The starting design is a 93-residue minibinder set against a DUF2185 domain-containing protein from Bacillota.

Target sequence: MNHTTVITTKNIVNGEKDILLVSHDEDDGMWEFLEGDVVKEEEAMIISLYEMVNIDPTVNQIADLPLGWIAYRDSKLDAWTKRKNE

Starting design: EVINFKESDFEEMKKYLRSFKMKSLLVRLALQFVLNAEDFLKKGKGDKKELVKRIENFEELVKQAFAGGGYPDIEANILSIMENLRKAIKESQ

Predicted complex (target, then binder):
């Protein structure tokens, strides 16, 4: 996982927004770390999972999120809620 | 062919992109580009060069995202859709 590329946004990488929605997509195997709002293509970016953990170490708490599951929280200070995306 | 877009070609692109169970950000963005290109071709309004450039930038994002391999069919399908959009837009008035 740490050497994996992941999808995120510029605002998360530059610290202006927090990660509130994470998915481990069943169809294409992608990890996404998102704000939970609509994302424009110009905001999307690819970084390493290693870089993502450096930006917000709380993503380690959901490193075991299975394919087809999402994790979400109301704020960076809240615990993750995990659910299967059916 | 890549150049000969019909209305049914846009519907097939949308059908493919809407078939994903979990719509990743890349799939959602690809669908938005299909909708944007369709709107541009129908209305003839907007900046052709800017739209083509945004599609080109997105193609690079897709290549980066799938660089690890494992999902070559999904990557190829998305890139083929984007190439078809660019060509249709470039050849429009």
């Amino acid at each position: 996982m740490n050497h994996t590329t992941v999808i995120t946004t510029k605002n998360i990488v530059n610290g202006e927004k927090d990660i509130l929605l994470v998915s481990h997509d069943e169809d294409d195997g992608m990890w996404e770390f998102l704000e939970g709002d609509v994302v424009k293509e110009e905001e999307a970016m690819i970084i390493s999972l290693y870089e993502m953990v450096n930006i917000d170490p709380t993503v380690n708490q959901i490193a075991d999120l299975p394919l087809g599951w999402i994790a979400y929280r109301d704020s960076k200070l809240d615990a993750w809620t995990k659910r299967k995306n059916e | 062919e890549v150049i000969n877009f019909k209305e049914s070609d846009f519907e097939e692109m949308k059908k493919y992109l809407r078939s994903f169970k979990m719509k990743s950000l890349l799939v959602r963005l690809a669908l938005q580009f299909v909708l944007n290109a369709e709107d541009f071709l129908k209305k003839g309004k907007g900046d052709k060069k800017e739209l083509v450039k945004r599609i080109e930038n997105f193609e690079e994002l897709v290549k980066q995202a799938f660089a690890g391999g494992g999902y070559p069919d999904i990557e190829a399908n998305i890139l083929s859709i984007m190439e078809n959009l660019r060509k249709a837009i470039k050849e429009s008035q």

Every structure and every effect on binding here is computed by a predictive model, not measured.

The binder uses a loop and the faces of helices 2 and 3. Its loop residues 20 to 24 run along an acidic stretch of the target, Asp25 to Asp28, which binder Phe66, Tyr71 and Ile74 also reach. Helix 2 lies across target Ile7, Glu32 and Val39 to Glu41. Helix 3 covers target Met30 and Ala44 to Ile46, and its Arg54 forms a salt bridge with target Glu41.

## Mutant 1: positions 61 and 64

Changing leucine 61 to isoleucine and glutamine 64 to arginine leaves the modelled interaction about the same. On helix 3, Ile61 keeps target Ala44 and Ile46 but trades Met45 for Glu41, which binder Phe58 now also touches. Arg64 rests on target Ile46 as the glutamine did. The start remains the working design.

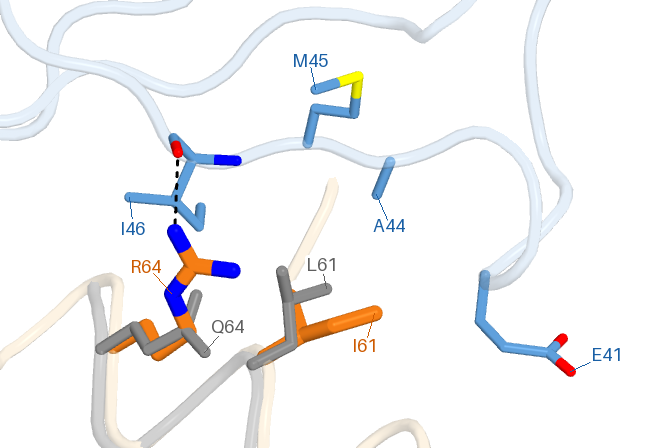
Leucine 61 to isoleucine and glutamine 64 to arginine, with old side chains gray, new ones orange, and target Glu41, Ala44, Met45 and Ile46 blue. Here and below, any dashes link polar atoms that lie close in one sampled model; a bond that most other predictions lack is treated as absent in the text.

## Mutant 2: positions 28 and 61

With arginine 28 to lysine and leucine 61 to glutamine, predicted binding is essentially unchanged. Arg28 on helix 2 only grazes the target, so there is probably little to lose. Gln61 replaces leucine's nonpolar contacts with a hydrogen bond to the backbone of target Ala44, possibly an even exchange. Neither substitution is kept.

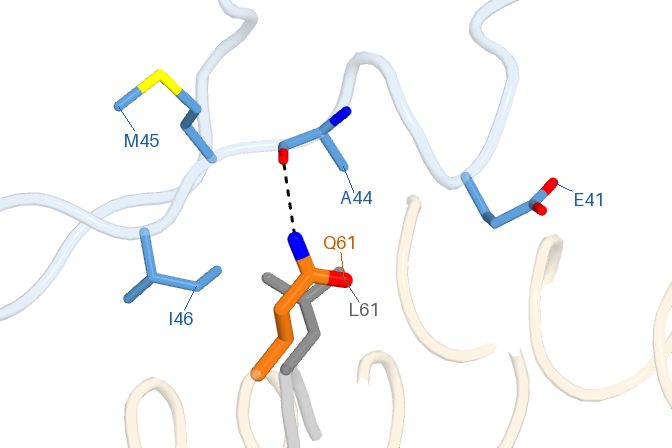
Leucine 61 to glutamine beside target Glu41, Ala44, Met45 and Ile46.

## Mutant 3: position 65

Alanine 65 to glutamate weakens the modelled interaction. Both side chains reach from helix 3 to target Met30 and Ile46. The likely cost is placing a larger, charged group against nonpolar residues that cannot replace the water around it. Alanine stays.

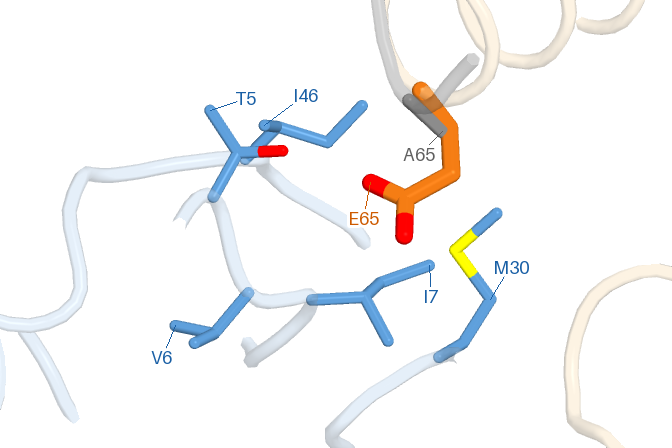
Alanine 65 to glutamate among target Thr5, Ile7, Met30 and Ile46.

## Mutant 4: positions 25 and 74

This mutant pairs leucine 25 to isoleucine with isoleucine 74 to glutamate and is less likely to bind, by the model. Ile25 retains leucine's contacts and extends to target Leu34. On helix 4, Glu74 gives up the contact with target Asp28 and only brushes Asp27. Repulsion from this acidic loop is plausible, though the substitutions are not separated. Both are dropped.

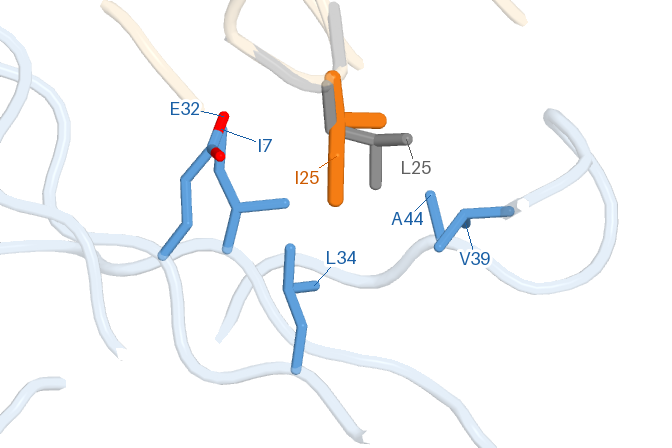
Leucine 25 to isoleucine near target Ile7, Glu32, Leu34 and Val39.

## Mutant 5: position 21

On changing lysine 21 to histidine, the modelled interaction gets stronger. This loop residue loses its salt bridge with target Glu26 and keeps its backbone hydrogen bond to Asp27. The salt bridge seems dispensable, but the contacts do not explain the gain. His21 enters the working design.

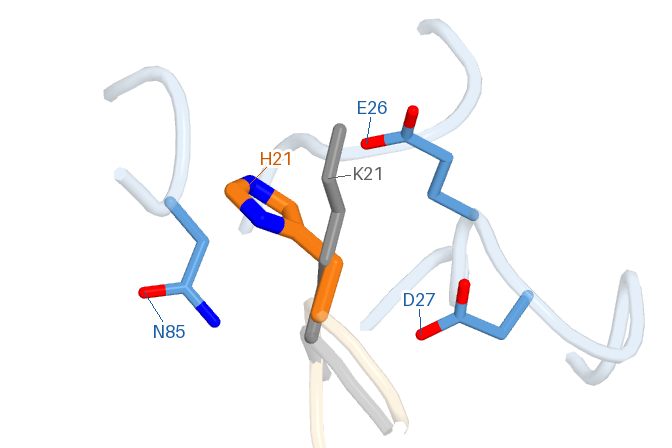
Lysine 21 to histidine next to target Glu26, Asp27 and Asn85.

## Mutant 6: positions 20 and 25

Phenylalanine 20 to lysine together with leucine 25 to histidine makes binding far less likely, by the model. In the working design, Phe20 leans on target Asp27, while Leu25 touches Val39 and makes a backbone hydrogen bond to Glu32. The mutant cannot be placed reliably, so its contacts are unknown. Losing either hydrophobic side chain could be responsible, and both are retained.

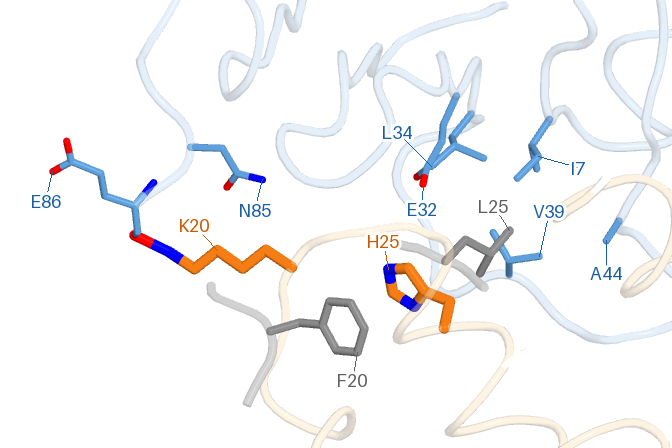
Leucine 25 to histidine and phenylalanine 20 to lysine, with target Ile7, Glu32, Val39 and Asn85.

## Mutant 7: position 54

Arginine 54 to lysine makes the modelled interaction much weaker. Lysine still lies against target Glu41 and forms the salt bridge, so the contacts leave the drop unexplained. Arginine's broad, flat guanidinium group may engage the carboxylate better than an amine can. The working design keeps Arg54.

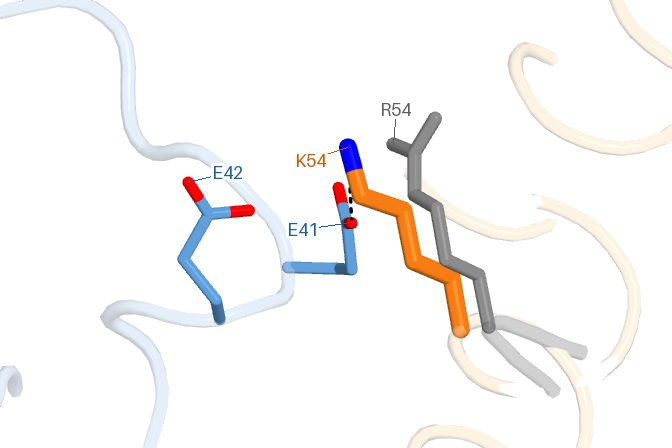
Arginine 54 to lysine facing target Glu41 and Glu42.

## Mutant 8: position 33

With phenylalanine 33 to leucine, the modelled interaction gets weaker. The aromatic ring on helix 2 rests against target Glu41, whereas leucine makes no lasting contact, presumably because it is too short. The substitution is set aside.

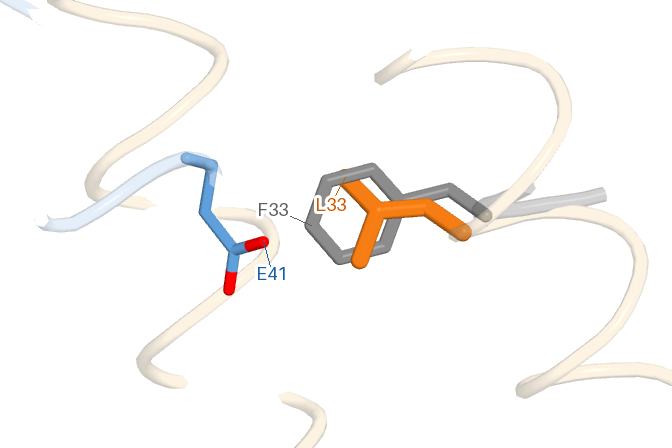
Phenylalanine 33 to leucine opposite target Glu41.

## Mutant 9: position 22

Methionine 22 to glycine gives a design more likely to bind, by the model. Side-chain contacts with target Asp25, Gly68 and Asn85 disappear, while the backbone hydrogen bond to Asp27 survives. Binder Lys23 now settles against target Asn85, despite nearing the like charge of Arg83. Glycine's flexibility may let the loop fit the target more easily. Gly22 is carried forward.

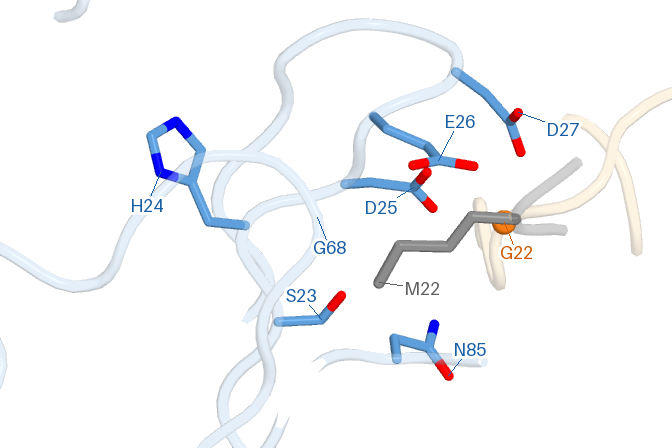
Methionine 22 to glycine near target Asp25, Asp27, Gly68 and Asn85.

## Mutant 10: position 24

Changing serine 24 to threonine sharply weakens the modelled interaction. Serine hydrogen bonds to target Asp28, touches Asp27 and makes a backbone hydrogen bond to Asp25. Threonine merely rests against Asp25 and Glu32, and binder Lys23 loses target Asn85. The added methyl group probably disturbs a closely fitted polar site. Ser24 stays.

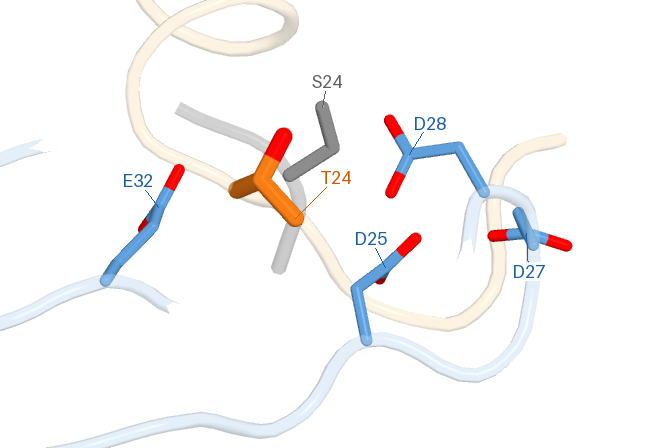
Serine 24 to threonine among target Asp25, Asp27, Asp28 and Glu32.

## Mutant 11: position 21

Histidine 21 to lysine restores the starting residue, and the modelled interaction holds about level. Lysine only skims target Glu26 and Asp27, without histidine's backbone hydrogen bond, while binder Ser24 gains such a bond to Asp27. Histidine's earlier advantage may depend on having methionine next to it. The working design is unchanged.

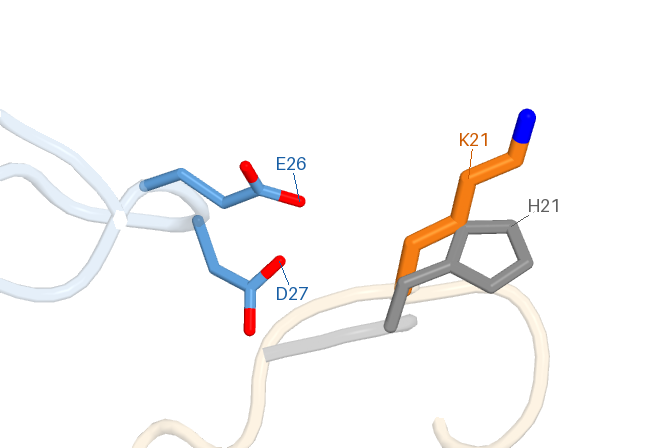
Histidine 21 to lysine beside target Glu26 and Asp27.

## Mutant 12: positions 21 and 29

When histidine 21 to lysine is combined with leucine 29 to phenylalanine, the modelled interaction gets stronger. Lys21 again makes only glancing contact. On helix 2, Phe29 keeps target Lys40 and Glu41 and adds Val39 and Ala44. Since the lysine alone is neutral, the gain points to phenylalanine, whose ring appears to cover nonpolar surface beyond leucine's reach. Both substitutions join the working design.

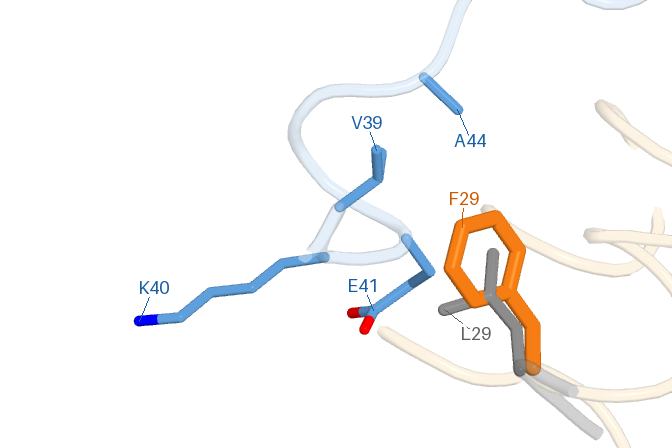
Leucine 29 to phenylalanine against target Val39, Lys40, Glu41 and Ala44.

## Mutant 13: position 7

Glutamate 7 to proline makes no appreciable difference to predicted binding. Neither residue in this binder loop stays in contact with the target, which likely explains the indifference. The proline is not adopted.

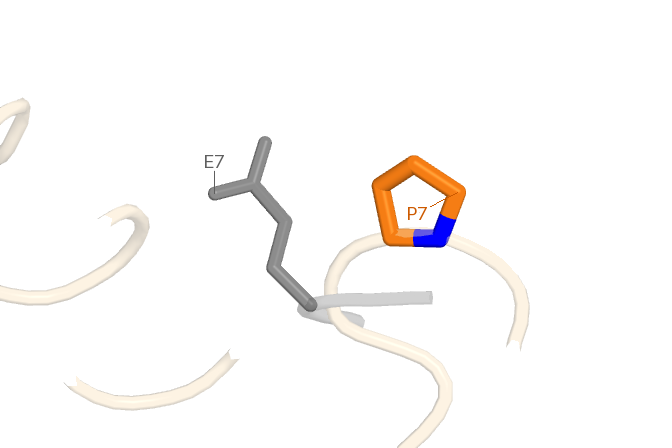
Glutamate 7 to proline, with no target residue near enough to draw.

## Mutant 14: positions 23 and 26

Lysine 23 to histidine plus leucine 26 to tryptophan leaves the design less likely to bind, by the model. His23 adds hydrogen bonds with target Asp25, Asp27 and Asn85, and Trp26 spreads from Ile7 onto Met30 and Ile46. However, binder Leu61 loses target Met45, and binder Ala65 loses its backbone hydrogen bond to target Thr5. The tryptophan may crowd helix 3, although neither substitution is tested alone. Both are discarded.

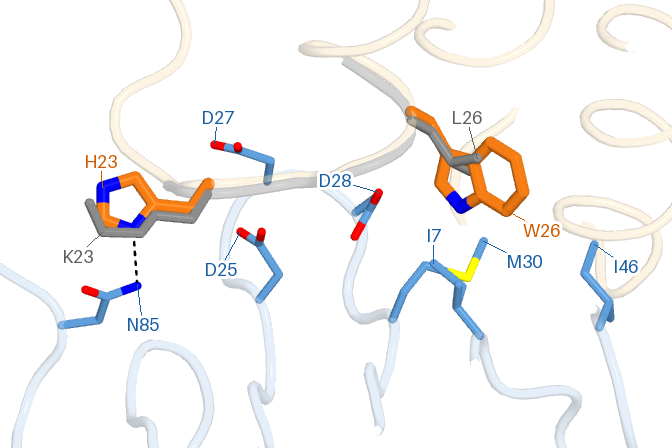
Lysine 23 to histidine and leucine 26 to tryptophan, with target Ile7, Asp25, Asp27, Met30, Ile46 and Asn85.

## Mutant 15: positions 61 and 71

With leucine 61 to histidine and tyrosine 71 to lysine, the modelled interaction weakens. His61 hydrogen bonds to target Glu41 and keeps Ile46 but releases Ala44 and Met45. Lys71 replaces a ring lying on target Asp28 and Gly29 with hydrogen bonds to the backbone of Glu26 and Asp28. The new polar contacts may not repay the lost packing, but the cost cannot be assigned to either position. Neither is kept.

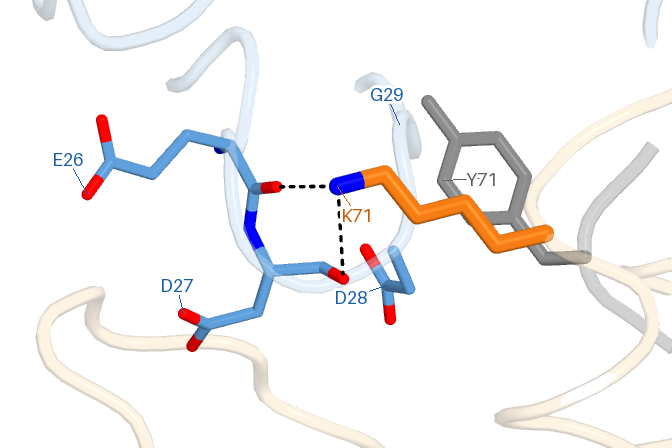
Tyrosine 71 to lysine along target Glu26, Asp27, Asp28 and Gly29.

## Mutant 16: position 64

After glutamine 64 to methionine, the design is about as likely to bind as before, by the model. Methionine touches target Ile46 just as glutamine and arginine do, suggesting that the chemistry of the tip matters little here. Gln64 remains.

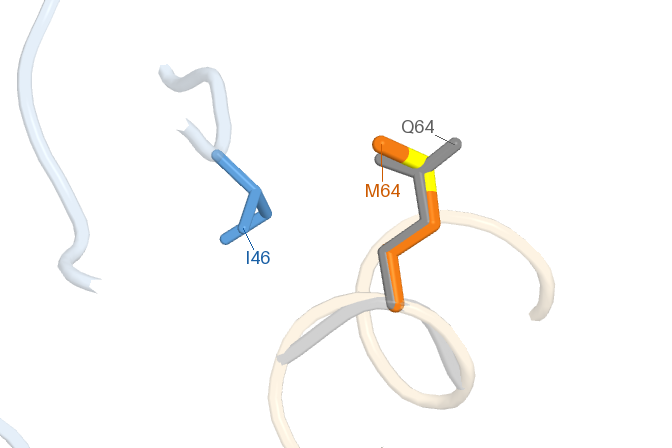
Glutamine 64 to methionine next to target Ile46.

## Mutant 17: position 65

Alanine 65 to leucine greatly weakens the modelled interaction. Leucine reaches target Ile7 as well as Met30 and Ile46, but the backbone hydrogen bond to Thr5 is lost. Binder Leu61 and Lys23 also part from target Met45 and Asn85, respectively. With glutamate unfavorable too, size is the likely common problem: larger side chains may hold helix 3 away. Ala65 is retained.

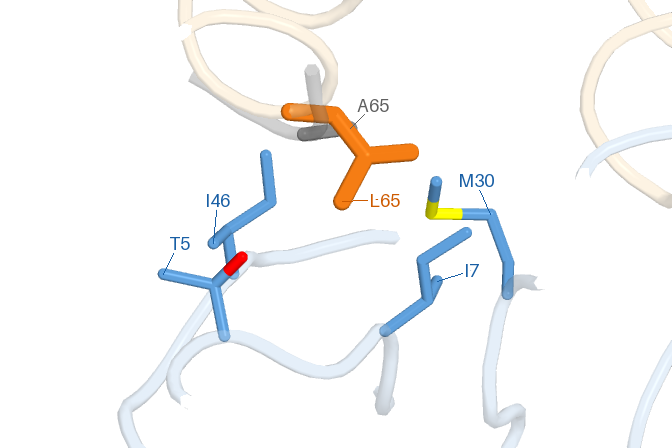
Alanine 65 to leucine among target Thr5, Ile7, Met30 and Ile46.

## The resulting design

The best design overall is mutant 12: EVINFKESDFEEMKKYLRSFKGKSLLVRFALQFVLNAEDFLKKGKGDKKELVKRIENFEELVKQAFAGGGYPDIEANILSIMENLRKAIKESQ

It differs from the start by methionine 22 to glycine and leucine 29 to phenylalanine, position 21 having returned to lysine. Its modelled interaction is far stronger than the start's, and its interface is predicted with confidence.

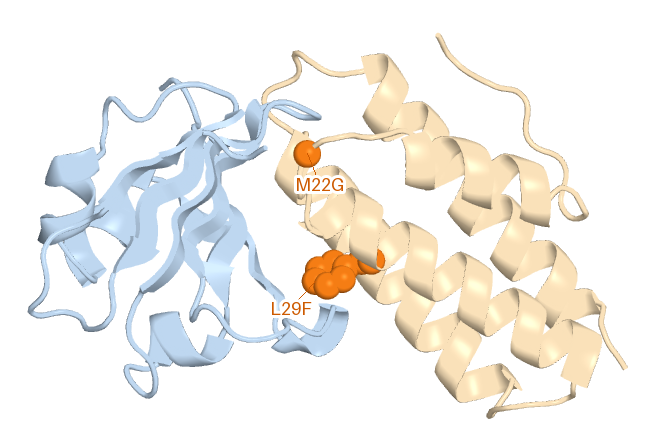
The whole final complex, with the target pale blue, the binder pale orange, and the substitutions at positions 22 and 29 as orange spheres.

## What the predictions favor

Along the target's acidic Asp25 to Asp28 stretch, the predictions favor a binder loop that fits through hydrogen bonds, with glycine at 22 and serine, not threonine, at 24. Around target Val39 to Ala44, they favor aromatic rings at binder positions 29 and 33, and arginine, not lysine, at 54 to pair with target Glu41. Against target Met30 and Ile46, binder position 65 does best small, as alanine. Binder positions 61 and 64 appear more tolerant.

Paired substitutions give less certain support for keeping binder Phe20, Leu25, Leu26, Tyr71 and Ile74. The changes to avoid are bulk or charge at position 65, polar replacements of those hydrophobic residues, and added contacts that come at the expense of the fit of the loop or helix 3.